Scientist: The target is a secondary thiamine-phosphate synthase enzyme from Euryarchaeota: MLIKHDEIHINSHENIEIINITNKILKIIQKQGLEEGLINISTKHTTSSIMINEDEDGLKKDYINFLEKIVPNDNYYHDKIDDNAKSHLKSMLTTPTQTLPVINRKISLGTWQSIFFVEFDGPRRNRTIHITLIGD

The starting nanobody is: ELQLVESGGGLVQAGGSLTVSCAASGFTLGRRLVGWSRQAPGKERELVAAIGSDGITTYADTVKGRFTISRDNAKNTLYLQMNSLKPEDTAMYYCAKLDNPTSLDDAYWGQGTQVTVSG

Co-folded model of the target and the binder:
Amino acid sequence: MLIKHDEIHINSHENIEIINITNKILKIIQKQGLEEGLINISTKHTTSSIMINEDEDGLKKDYINFLEKIVPNDNYYHDKIDDNAKSHLKSMLTTPTQTLPVINRKISLGTWQSIFFVEFDGPRRNRTIHITLIGD
Amino acid sequence: ELQLVESGGGLVQAGGSLTVSCAASGFTLGRRLVGWSRQAPGKERELVAAIGSDGITTYADTVKGRFTISRDNAKNTLYLQMNSLKPEDTAMYYCAKLDNPTSLDDAYWGQGTQVTVSG
């Protein structure tokens, strides 16, 4: 059993941005040669998340609008030091990490599933996503 | 659209003073963690000064006592007053939206303004 690490570096260009990273993840699995095991996909940043769902433009708009409804404008305590409390709360709700099985050198994804890095406080340069592969 | 536009750079003699400024648009500068970084030729980018929404400032050791960060919230403008300038202060100076008051990791910055200290 082996443990391997890798990184993805992403620039974001909008305040909120949903970036499909599925192909980047597939390339890492091929490069590292993992046949069977787990892949962990984690953002290092408290104003971003890793999300798995359908790559469909209408759903992405619905996702953003939904998060805006459940994390409303308000007088947040964190905003006293940096006015991005909403970005942190969106990250907390949508989580910074995902783990998926790797079976026969493939991510165990359903037909409609893609893996996204979601930016909540953009634009940013050099957002870092850590990849950990465990298995054979 | 977020923009950071630095200005006020130029040539100055050692021991002199210069103020650089940064006009911000697309966000309220006084509500964000912002600062100044610099990059000298052949060197890595270095965080020089930061100021949070609460007005608390931090400075790199190399500039403490000589540089002062400030802002004008009515003009949405950030300033860096640089006194007792040394040739080592020669660099491109960048206004930055920060994530951490002591790190440039994942910061967003403008195009910069050149400061050249002769002598």

Numbering each chain sequentially, how does it sit?

Colleague: All structures and binding outcomes here are computed, not measured. In CDR1, binder R31 pairs with target D83, and R32 with target D82 and D121. CDR2 meets target K80 and I81, while CDR3 lies along target G122 to R127 and reaches H45.

Scientist: What does R32H+D54L do?

Colleague: It gives a far poorer predicted binder, with no reliable pose. Histidine probably cannot sustain R32's salt bridges, while D54 bonds to target K80 only through backbone. This design cannot separate the two effects.

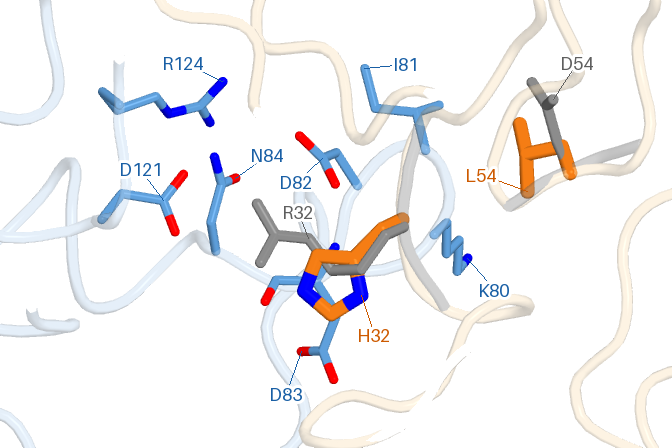
R32H+D54L overlaid on the parent pose near target K80, D82 and D121, with old side chains gray, new ones orange and target residues blue. Each close-up shows one of several predicted models, with close polar atoms joined by dashes; the text goes by what most predictions agree on, which may be fewer bonds.

Scientist: And L33Y?

Colleague: That design is a much poorer predicted binder. L33 rests against target D82 and bonds to it through its backbone. Tyrosine may be too bulky there, though its placement is uncertain.

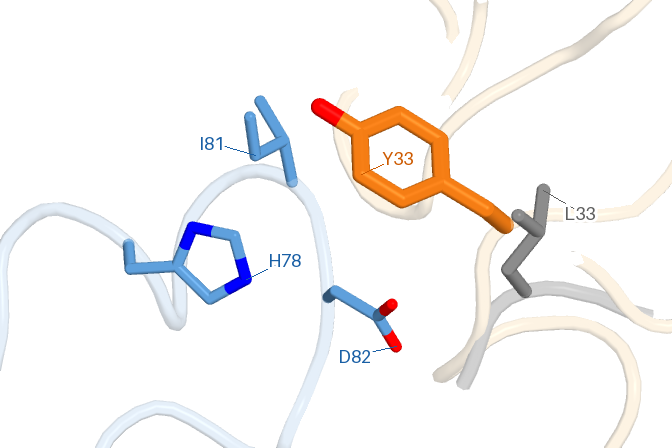
L33Y beside target H78, I81 and D82.

Scientist: How about S53D in CDR2?

Colleague: A far poorer predicted binder results. S53 sits against target I81 and hydrogen-bonds to its backbone. No dependable pose emerges, but aspartate plausibly repels the nearby target D79 and D82.

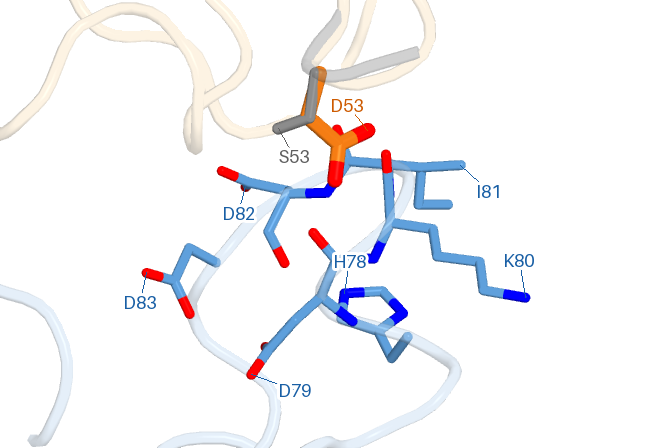
S53D overlaid on the parent pose near target D79, I81 and D82.

Scientist: What happens with L33G?

Colleague: It too is a far poorer predicted binder, without a settled pose. Glycine removes the side chain touching target D82 and may loosen CDR1. Taken with tyrosine, this suggests leucine's size matters.

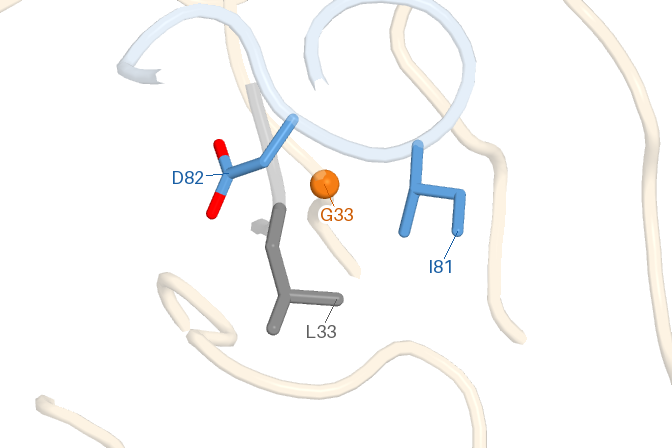
L33G beside target I81 and D82.

Scientist: And S53T+Y108V?

Colleague: This is a poorer predicted binder. Threonine adds a methyl near target I81, and valine removes the ring lying on target P123 and R125. With the new pose unclear, either could be responsible.

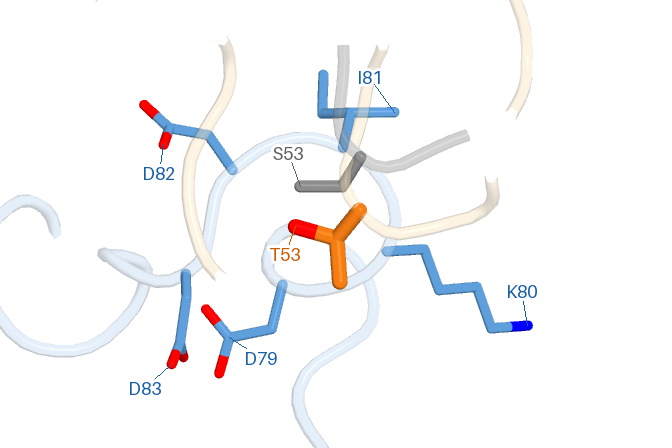
S53T near target K80, I81 and D82.

Scientist: What about R32H alone?

Colleague: By itself it makes a far poorer predicted binder, which cannot be placed reliably. Histidine is shorter than arginine and mostly neutral, so it probably cannot bridge target D82 and D121.

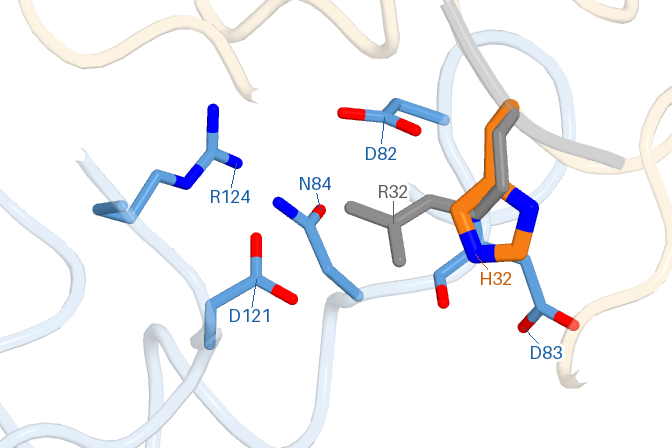
R32H overlaid on the parent pose near target D82, D83 and D121.

Scientist: How does L33N+D54Y fare?

Colleague: It is a much poorer predicted binder, and its contacts are uncertain. Polar asparagine may lose leucine's fit against target D82, or tyrosine may disturb the backbone bond to target K80.

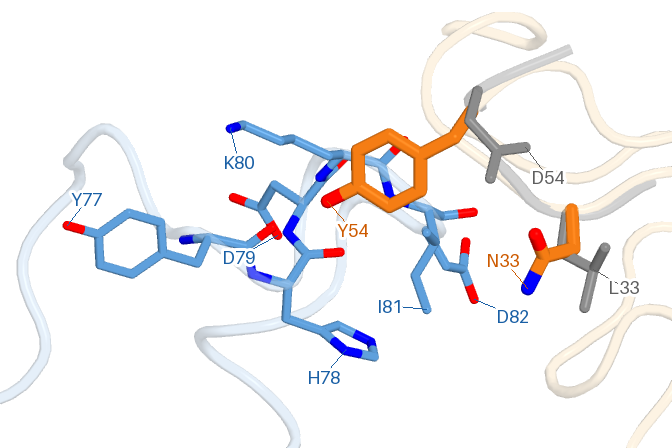
L33N+D54Y overlaid on the parent pose near target K80, I81 and D82.

Scientist: And G52I+D106Q?

Colleague: This design is a better predicted binder and becomes the parent sequence. G52 only grazes target I81, whereas isoleucine settles against it, a natural hydrophobic pairing. Q106 gives up aspartate's salt bridge to target R127 but still touches H45 and R127, gaining hydrogen bonds to target R124 and the backbone of N126 and R127.

Elsewhere, binder S53 gains a bond to target D79, while binder D99 loses its salt bridge to target R127 and Y108 its contact with target R125. Neither change can take sole credit.

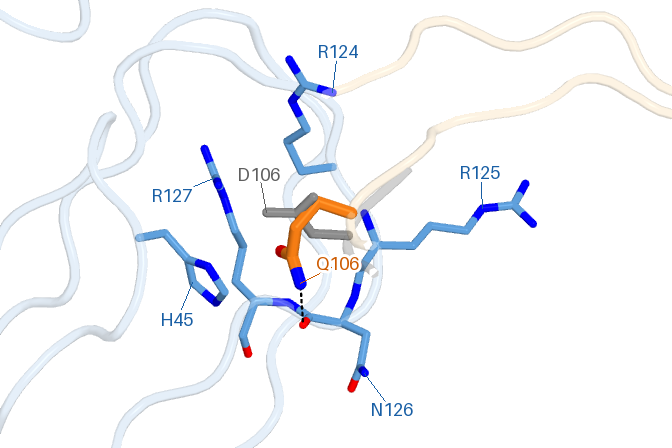
D106Q among target H45, R124, N126 and R127.

Scientist: What does D99K do to that parent sequence?

Colleague: It yields a far poorer predicted binder with no clear pose. D99 forms a salt bridge with target R124, so reversing its charge probably turns attraction into repulsion, despite the acidic target D121 nearby.

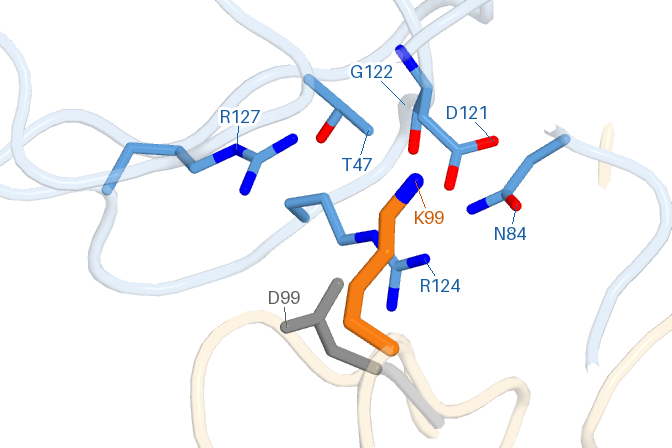
D99K overlaid on the parent pose near target D121, R124 and R127.

Scientist: And R32K?

Colleague: Lysine makes a poorer predicted binder. The salt bridges to target D82 and D121 give way to a hydrogen bond with the backbone of target D83, and binder K97 pairs with D121 instead. Positive charge alone seems insufficient at position 32.

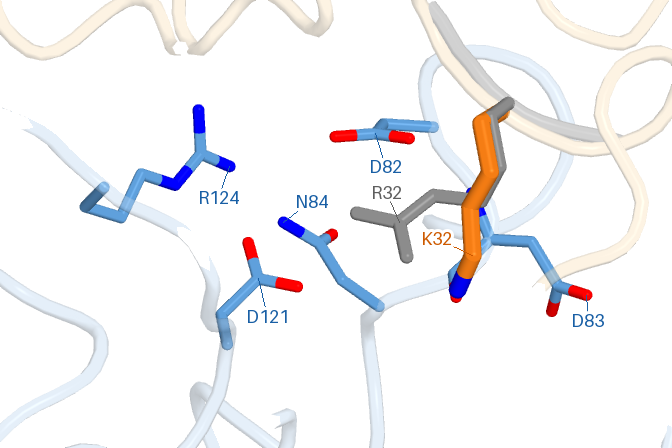
R32K near target D82, D83 and D121.

Scientist: What about S53A+Q106G?

Colleague: The pair gives a better predicted binder and is carried forward. A53 loses serine's hydroxyl bonds but keeps the backbone bond to target I81 and nestles against that residue. G106 retains only its backbone bond to target R124. Meanwhile, binder D99 gains links to target H45 and R127, and binder A107 pairs backbones with target R125. Smaller side chains may let the loops settle, though their separate effects are unknown.

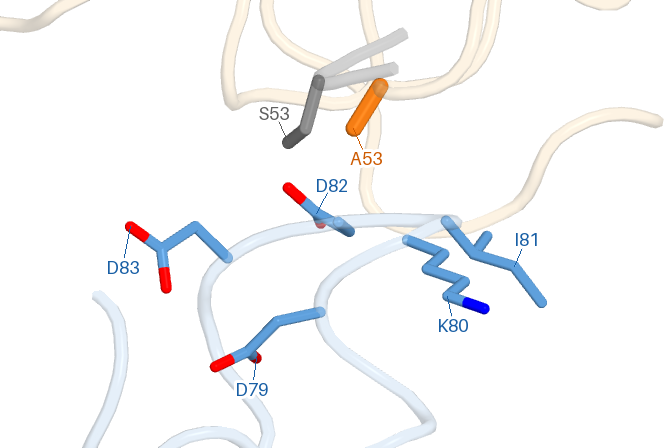
S53A near target K80, I81 and D82.

Scientist: How does R31W+A107K compare?

Colleague: It is a far poorer predicted binder than the parent sequence, with no trustworthy pose. Tryptophan cannot replace R31's salt bridge to target D83, and lysine adds positive charge where A107 meets target R125. Either might hurt.

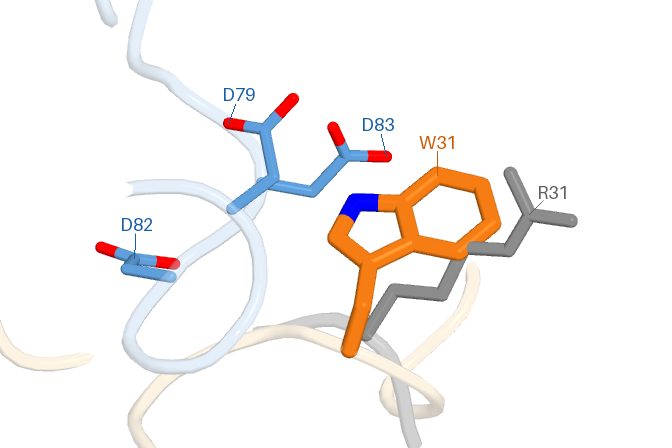
R31W overlaid on the parent pose near target D79, D82 and D83.

Scientist: And R32Y+G106Y?

Colleague: Again the result is a much poorer predicted binder whose placement is unresolved. Y32 lacks the charge for target D82 and D121, and Y106 may crowd the backbone's approach to target R124.

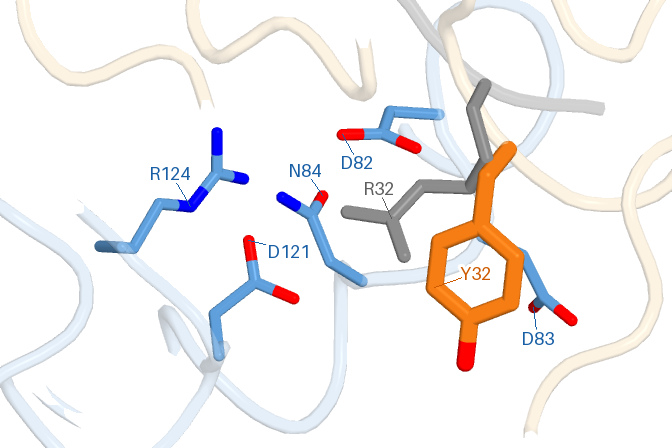
R32Y near target D82, D121 and R124.

Scientist: What comes of R32K+K97L?

Colleague: That is a poorer predicted binder. Here K32 keeps both salt bridges, and L97 keeps the backbone bond to target R124 while removing a like charge beside it. The contacts do not explain the decline, although R32K is also unfavorable alone.

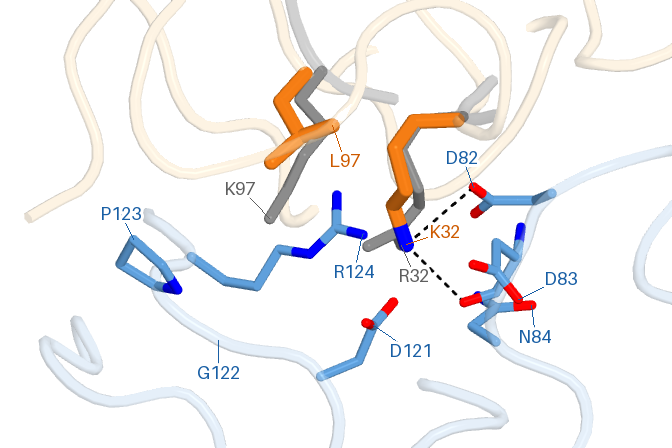
R32K+K97L near target D82, D121 and R124.

Scientist: And G106A?

Colleague: Alanine gives a better predicted binder and is kept. The backbone bond to target R124 remains, while binder D99 loses its bond to target H45, so the contacts offer no clear reason. Alanine may simply steady the loop.

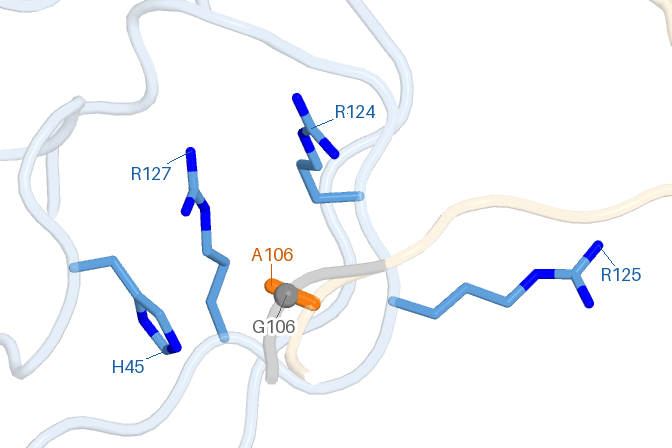
G106A near target H45, R124 and R127.

Scientist: Which design is best overall?

Colleague: The one carrying G52I+S53A+D106A is a far better predicted binder than the start, with moderate confidence in its modelled interface: ELQLVESGGGLVQAGGSLTVSCAASGFTLGRRLVGWSRQAPGKERELVAAIIADGITTYADTVKGRFTISRDNAKNTLYLQMNSLKPEDTAMYYCAKLDNPTSLDAAYWGQGTQVTVSG

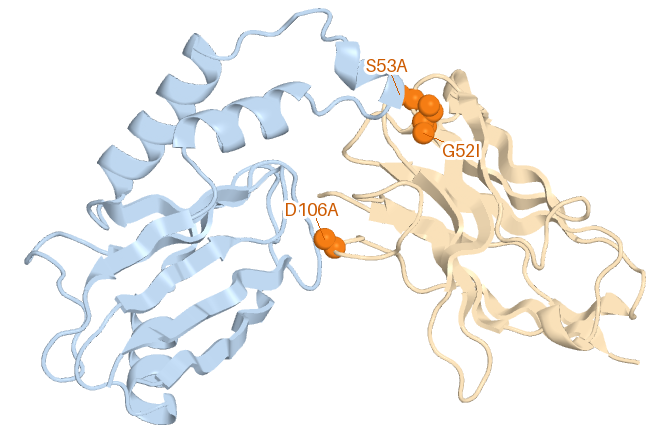
The final complex, with the target pale blue, the binder pale orange and the G52I+S53A+D106A side chains as orange spheres.

Scientist: So what does this target want from a binder?

Colleague: The predictions favor matching two oppositely charged patches: binder R31 and R32 against target D82, D83 and D121, and binder D99 against target R124 and R127. Position 32 prefers arginine even to lysine, perhaps for its reach and broad charged tip.

They also favor leucine at 33, hydrophobic I52 and small A53 against target I81, and alanine at 106, where CDR3 uses its backbone to hold target R124 and R125. Binder Y108 and W109 add aromatic packing on target R125. The evidence for R31, I52, A53 and Y108 comes from paired changes, and W109 is untested.

The predictions argue against replacing R32, putting glycine or tyrosine at 33, and placing an acid at 53 or a positive charge at 99.